Designing a minibinder against an M10 metallopeptidase domain

The binder covers a groove on a peptidase M10 metallopeptidase domain-containing protein from Nitrososphaerota. An exposed strand of the target runs along one side of this surface, a loop lines the other, and a helix lies beneath. All structures and binding outcomes here are computer predictions, based on how a model rates the interface, and none is measured.

Target sequence: MNKADNLNIPLSVIMVVAILSYRESFSVFNDLTSEDQNILQICCTWGDNLKDGVLTFHTNNNEIFKMNNLVKNSFDQWALKLENVRFLEVQDASSADVLISFEHKGEQTVGQTTNVLDDEGFIKRVKVRISVNFNEEQIEEDTLNLVLKHEIGHVLGLGHSNFHDLMNPIVNYQNKVITKCEIDAVHLANNWKLVENLQQPKLPKLPLEKTVDCGSEEL

Starting binder sequence: MFEEAAKKDPELASLIDELESMPTNGVEDHPELKKIREEMLKKQLKEFIESGDYSKEGIKKFKKELRELKEKFMKLGKENGINFHFYKIPSDNN

Backbone model:
Amino acid sequence: MNKADNLNIPLSVIMVVAILSYRESFSVFNDLTSEDQNILQICCTWGDNLKDGVLTFHTNNNEIFKMNNLVKNSFDQWALKLENVRFLEVQDASSADVLISFEHKGEQTVGQTTNVLDDEGFIKRVKVRISVNFNEEQIEEDTLNLVLKHEIGHVLGLGHSNFHDLMNPIVNYQNKVITKCEIDAVHLANNWKLVENLQQPKLPKLPLEKTVDCGSEEL
Amino acid sequence: MFEEAAKKDPELASLIDELESMPTNGVEDHPELKKIREEMLKKQLKEFIESGDYSKEGIKKFKKELRELKEKFMKLGKENGINFHFYKIPSDNN
């Protein structure tokens, strides 16, 4: 291109610059095209319950030993990536930070997580419900692990994403990986609790909503 | 009864799914929100019954209204410190 246009280099360069400048000006005027950005929402922040880097959980179906191990393994996958958060199973549901239950509903919704905040706007308790079936068919263990990993993201304060990752609100069996962006978002959401020296101001009583740009190149 | 009829009528089954998808997780510990949820749902159902439009279009309209009601309730829950998240298996192209 450049060699073929040596006699027209100024004209060709001017055209390319004009096109790029026009597109950039158009993008500025249409900031609404931000839909190309990979956005991950931060829903919620833990308070004192995460001060020592430990969250407790209880699985509400003790008769299903296979599910208890699946739940523990799903938490362990997050803990391994986070390095400064550990999850401890407790036998008393009333003392658990996170309650996990399994149900036989057969609905399109296979996982539900509810973050319950205290009066100061910090997570007080999280309740997770997992459906073991869809359309009367039992959901495979690998899929249940995927669902649990997604829901634990909500446990840790993440919202949903608008791109193809673990925190997308729609199940995609190829999005099994806890990404660096998701890990960084968990740290951003809870950073002041994971440091012995709490330097962040007390959060307001109303929930804070934040978003994280996970980049468009690093999908 | 209704469950048996729903197996034979896909539109009725879909409507039952919509009614059952109203957020409940975490609401059981908030009696006032639980009461409001039931009142909102009862009002919407009453309006549907009084409309008398049980055609496919009427059911589709009612399902849309139920989804709007769910969003309104989720917003109310959020204002009261309850944040709901739902994870869904993809639709098979509707």

In the starting design, the binder's strand from N83 to K88 lies in the groove. Its backbone forms hydrogen bonds with the target strand between V110 and N115, and with the target loop at P169 and V171. Binder residues T24, N25, E28 and D29 meet a basic patch formed by target K127 and R129. Each mutant is made from the baseline, meaning the best design so far, and is compared with it. All changes are in the binder.

Q: What does G81→R do in the loop leading into the binder's strand?

A: It scores far below the baseline. G81 forms a backbone hydrogen bond with target L117, whereas the arginine rests against target T114 and the binder adopts a different pose. Glycine allows backbone angles that other residues resist, so the loop may need it to enter the groove as before. G81 stays.

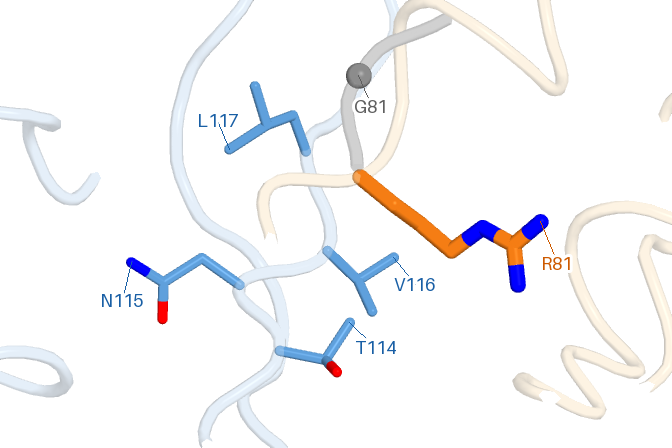
G81→R beside target T114, N115, V116 and L117, with the old side chain in gray, the new one in orange and target residues in blue. In every panel, a dashed line is a polar contact in that particular model; only those that persist from model to model count as bonds in the text.

Q: How does T24→W, in the second helix, fare?

A: This change is predicted to destabilize the complex. The threonine hydrogen bonds to target R129, but the tryptophan finds no lasting partner, and the binder shifts. A bulky ring seems a poor substitute for a small polar group beside this arginine, and T24 is retained.

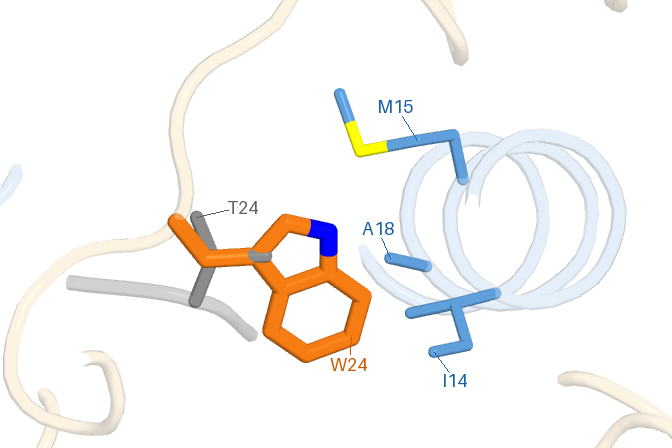
T24→W with target I14, M15 and A18, the old binder superimposed on the new pose.

Q: What follows from reversing a charge on the same helix with E20→R?

A: The mutant scores about level with the baseline. Although the pose shifts, neither glutamate nor arginine keeps a contact with the target, which probably explains why the charge matters little. The change is not carried forward.

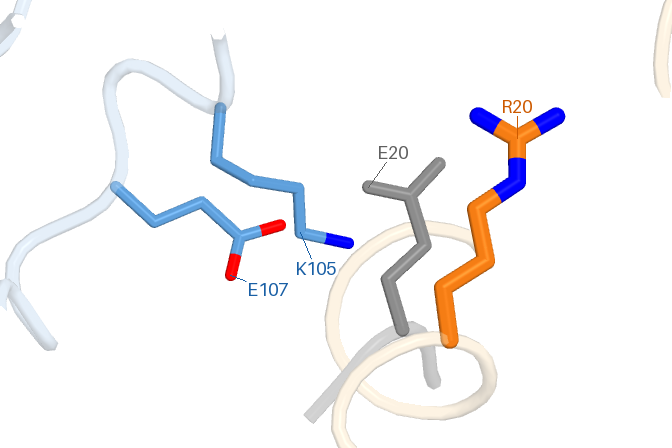
E20→R shown with target K105 and E107.

Q: What is the effect of K88→Q, at the end of the binder's strand?

A: Predicted affinity is essentially unchanged. Like lysine, glutamine lies against target Q108 and T109 and keeps the backbone hydrogen bonds to P169 and V171. It adds a hydrogen bond to target T109, as does binder D17 in the shifted pose. Other contacts lapse, including those of binder N25 with target R129 and binder F86 with target T109. The gains and losses may cancel, and K88 remains.

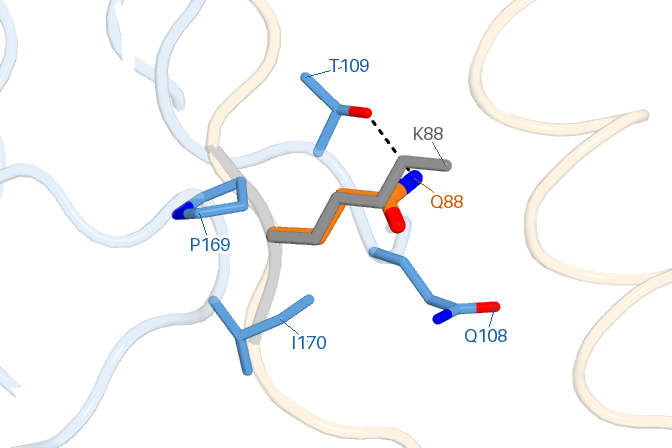
K88→Q among target Q108, T109, P169 and I170.

Q: What happens with H85→D, in the middle of the strand?

A: The result is a large predicted loss. H85 sits against target C43, T113 and H154, pairs its backbone with T113 and hydrogen bonds to N115. With aspartate, the binder cannot be placed reliably. A short, charged side chain presumably cannot fill the ring's space and is costly to shield from water. The histidine is kept.

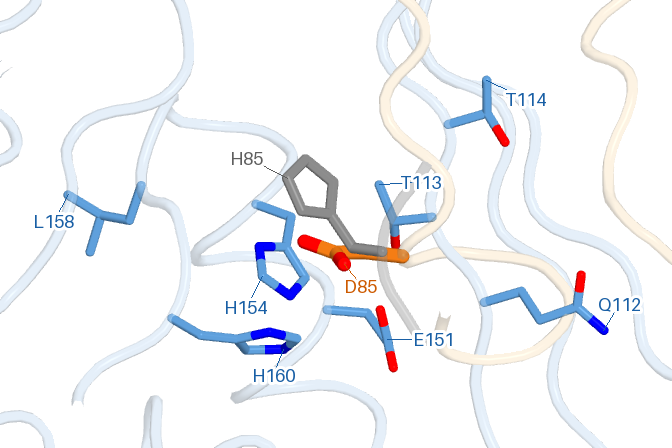
H85→D overlaid on the earlier pose, near target T113, E151, H154 and H160.

Q: How does the strand respond to Y87→P?

A: This mutant is expected to reduce affinity sharply. The tyrosine fills a pocket lined by target G111, V147, H150, P169, I170 and V171, while its backbone pairs with V110 and G111. The proline mutant yields no trustworthy pose. Proline lacks both the aromatic ring and a backbone NH, so it likely disrupts pocket filling and strand pairing together. Y87 stays.

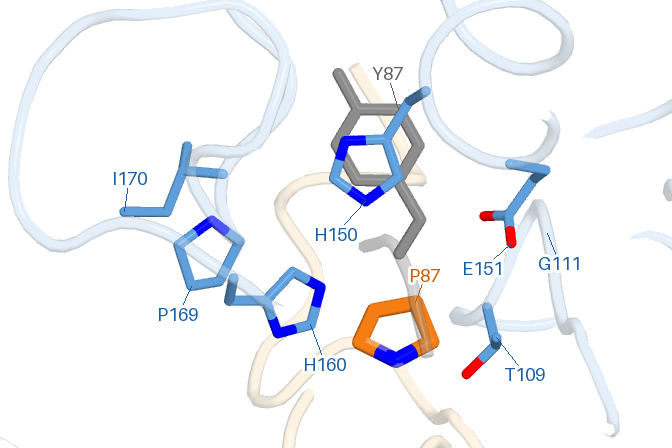
Y87→P with target G111, H150, P169 and I170 among the surrounding residues.

Q: What comes of F86→A, between those two strand positions?

A: It is predicted to destabilize the complex severely. The phenylalanine lies across target T109 and Q112, while alanine only grazes T109, G111, H160 and P169. The hydrogen bond from binder N25 to target R129 also disappears. Even polar target residues offer surface for a ring to cover, and a methyl group appears too small to do so. The change is dropped.

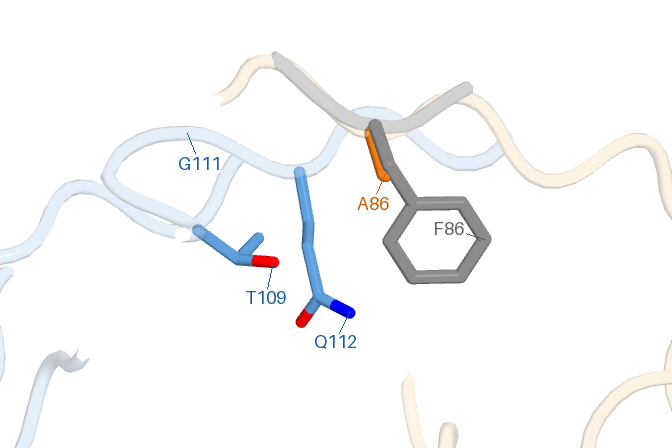
F86→A next to target T109, G111 and Q112.

Q: Where does N25→I, in the loop after the second helix, leave the design?

A: It scores below the baseline. N25 hydrogen bonds to target T114, R129 and the backbone of K127. Isoleucine touches target Q112, T114 and R129 but makes none of those bonds. As the pose shifts, binder F86 loses contact with target T109, and binder K88 with Q108 and T109. This polar patch seems better served by an amide than by a hydrocarbon, and N25 is retained.

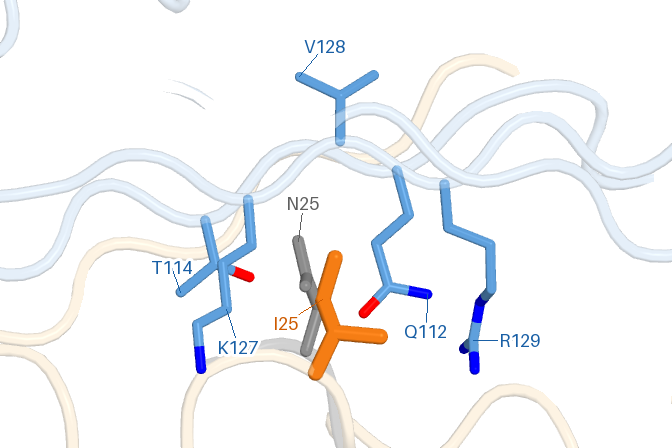
N25→I with target Q112, T114, K127 and R129, the old binder aligned to the new pose.

Q: What does a positive charge do in the strand, with F86→K?

A: It brings a steep predicted loss. Where phenylalanine covers target T109 and Q112, lysine gives no dependable pose from which to read contacts. Its length apparently cannot replace a flat, nonpolar face. The baseline keeps F86.

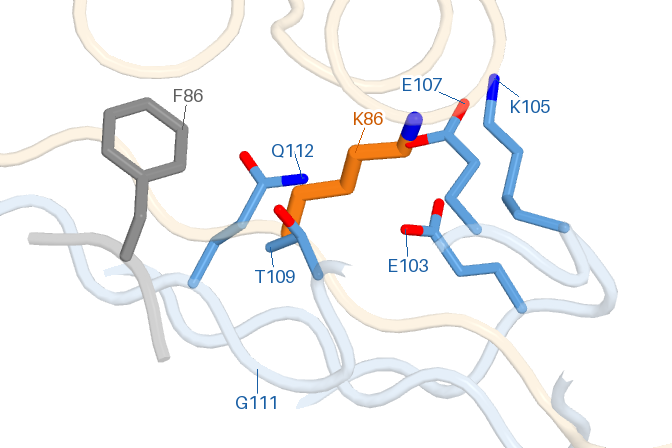
F86→K placed on the earlier pose, with target E103, E107, T109 and Q112.

Q: How does K88→N compare with the baseline?

A: There is no clear predicted gain or loss. The shorter asparagine gives up lysine's packing against target Q108 and T109 and hydrogen bonds to T109 instead. The pose shifts and binder N25 loses its bond to target R129, but the backbone bonds to target P169 and V171 persist. Taken with the glutamine mutant, this suggests that position 88 works mainly through its backbone. Lysine stays.

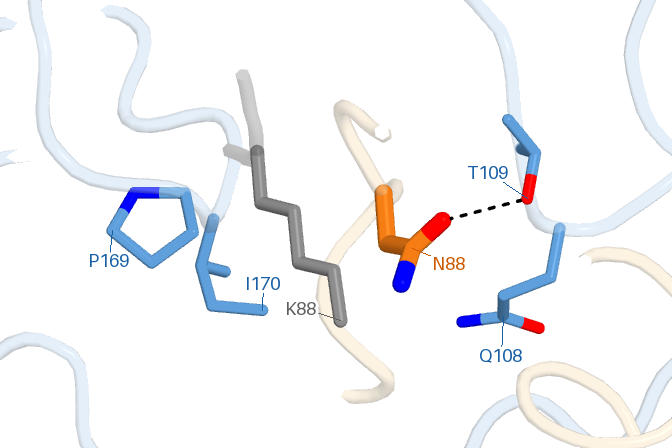
K88→N with target Q108, T109, P169 and I170, the old binder fitted onto the new pose.

Q: And what of F86→R?

A: The mutant scores far below the baseline and is set aside. The ring that rests on target T109 and Q112 is gone, and the binder's placement becomes uncertain. Arginine has a flat end group, but it is charged and strongly hydrated. Together, alanine, lysine and arginine suggest that this position needs both bulk and nonpolar character.

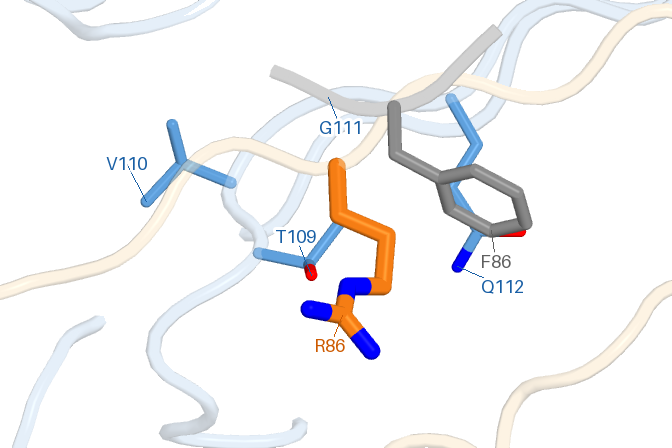
F86→R superimposed on the earlier pose, beside target T109, V110, G111 and Q112.

Q: What does D17→S do in the second helix?

A: It is expected to enhance affinity, and this mutant becomes the baseline. The aspartate has no stable target contact, whereas serine hydrogen bonds to target K105 and E107. The pose shifts, and binder E28 loses its salt bridge to target K127. A hydroxyl can both donate and accept hydrogen bonds, which suits a loop carrying both charges. Removing a negative charge near target E107 may also help.

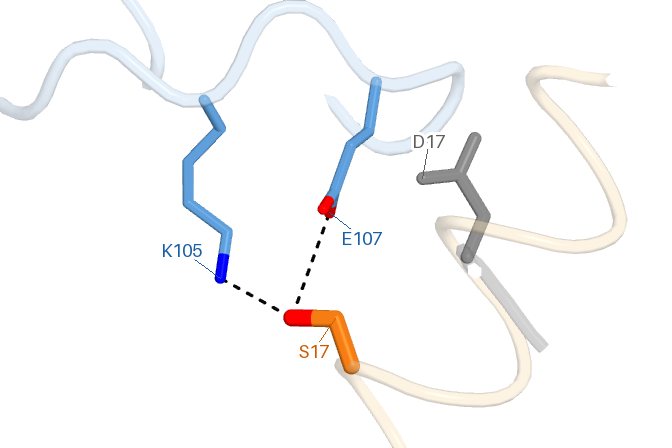
D17→S with target K105 and E107, the old binder overlaid on the new pose.

Q: With S17 in place, what is the effect of K43→T in the third helix?

A: Predicted binding stays about the same. Neither residue makes a lasting contact with the target. Elsewhere, binder S17 loses its bond to target K105, and binder Y87 loses a contact that it makes with target L146 in the new baseline, both without evident cost. The change is not adopted.

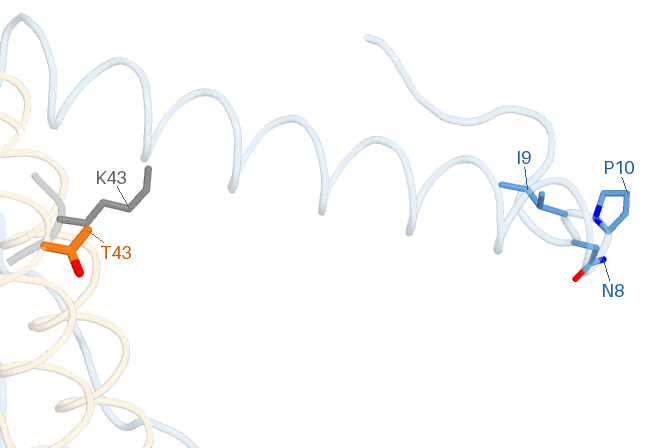
K43→T shown with target N8, I9 and P10.

Q: What happens when Y87→F removes the tyrosine's hydroxyl?

A: The mutant scores on a par with the baseline. Phenylalanine keeps the backbone pairing with target V110 and G111 and the same pocket contacts, apart from L146. Binder N25 again loses its bond to target R129. Set beside the proline mutant, this suggests that the ring and backbone do the work and the hydroxyl is dispensable. The baseline keeps tyrosine.

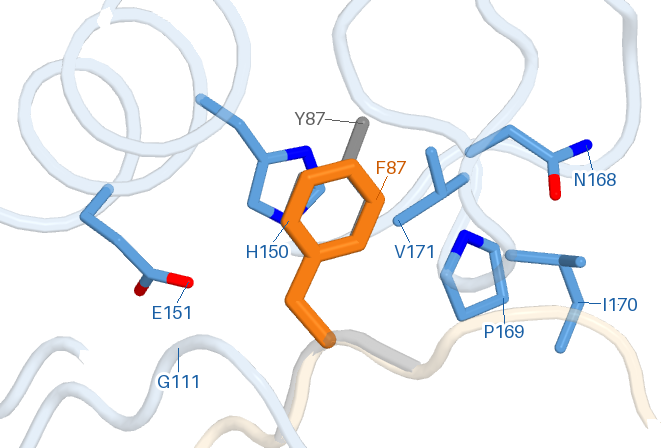
Y87→F among target G111, H150, P169, I170 and V171.

Q: How does P90→I fare, just beyond the strand?

A: It leaves the predicted stability of the complex much as it was. Proline touches target I170 and V171, while isoleucine reaches only I170. Hydrogen bonds from binder S17 to target E107 and from the backbone of binder I89 to target Q108 also lapse. Either nonpolar residue seems adequate at this edge of the groove, and P90 remains.

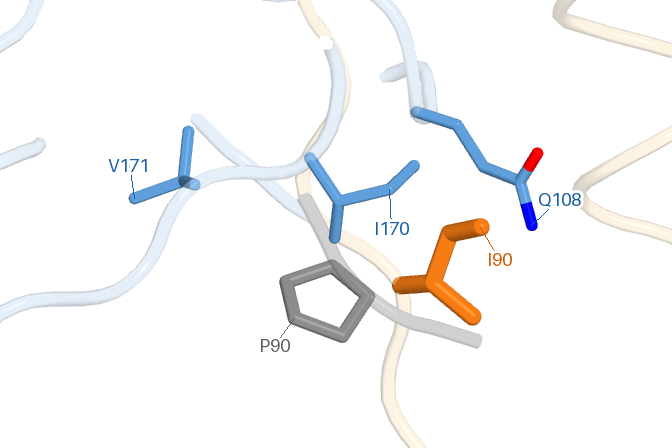
P90→I beside target Q108, I170 and V171.

Q: What does F84→T do, near the start of the strand?

A: It is predicted to stabilize the complex, and it joins S17 in the baseline. Phenylalanine simply leans on target T114, whereas threonine hydrogen bonds to T114 and touches Q112. The predicted gain comes despite lost packing between binder K78 and target E209, and between binder H85 and target T113. Threonine favors strand geometry, and its hydroxyl plausibly matches this polar face of the target strand better than a ring does.

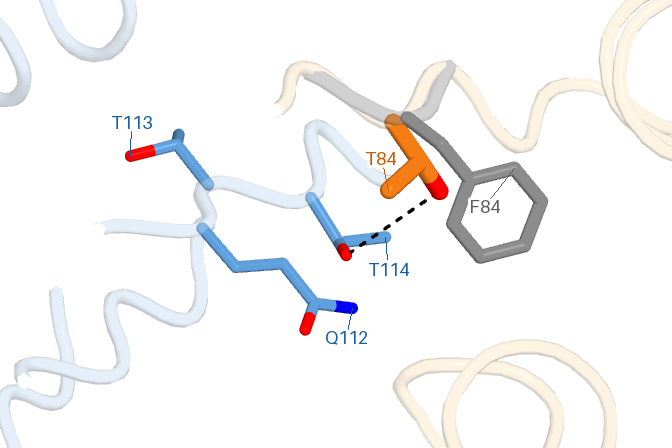
F84→T alongside target Q112, T113 and T114.

The best design overall is D17→S/F84→T, which scores far above the starting binder and has a confidently modelled interface. Its second helix now lines the target's K105 to Q112 stretch: binder S14 and E18 hydrogen bond to target T109, and binder S21 to target Q112. Binder S17 bonds to target K105 and rests against E107.

Final binder sequence: MFEEAAKKDPELASLISELESMPTNGVEDHPELKKIREEMLKKQLKEFIESGDYSKEGIKKFKKELRELKEKFMKLGKENGINTHFYKIPSDNN

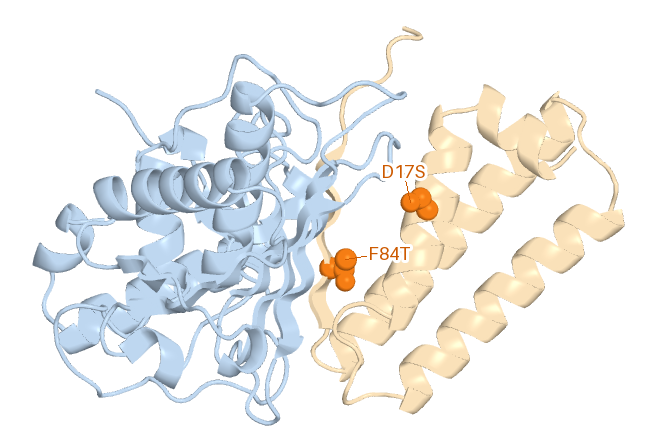
The whole final complex, with the target in pale blue, the binder in pale orange and the side chains of D17→S/F84→T as orange spheres.

For this target, the predictions favor a binder strand that pairs through its backbone with both sides of the groove, with binder positions 85 to 87 carrying the interface. They favor histidine at 85 against target C43 and H154, phenylalanine at 86 over target T109 and Q112, and tyrosine or phenylalanine at 87 in the pocket by target V147 and H150. Around that core, they prefer small, neutral hydrogen bonding residues on the binder (serine at 17, threonine at 24 and 84, asparagine at 25), along with glycine at 81. Binder positions 20, 43, 88 and 90 tolerate the changes tried. The predictions argue against aspartate at 85, a tiny or positively charged side chain at 86, proline at 87, arginine at 81, and large nonpolar groups at 24 or 25.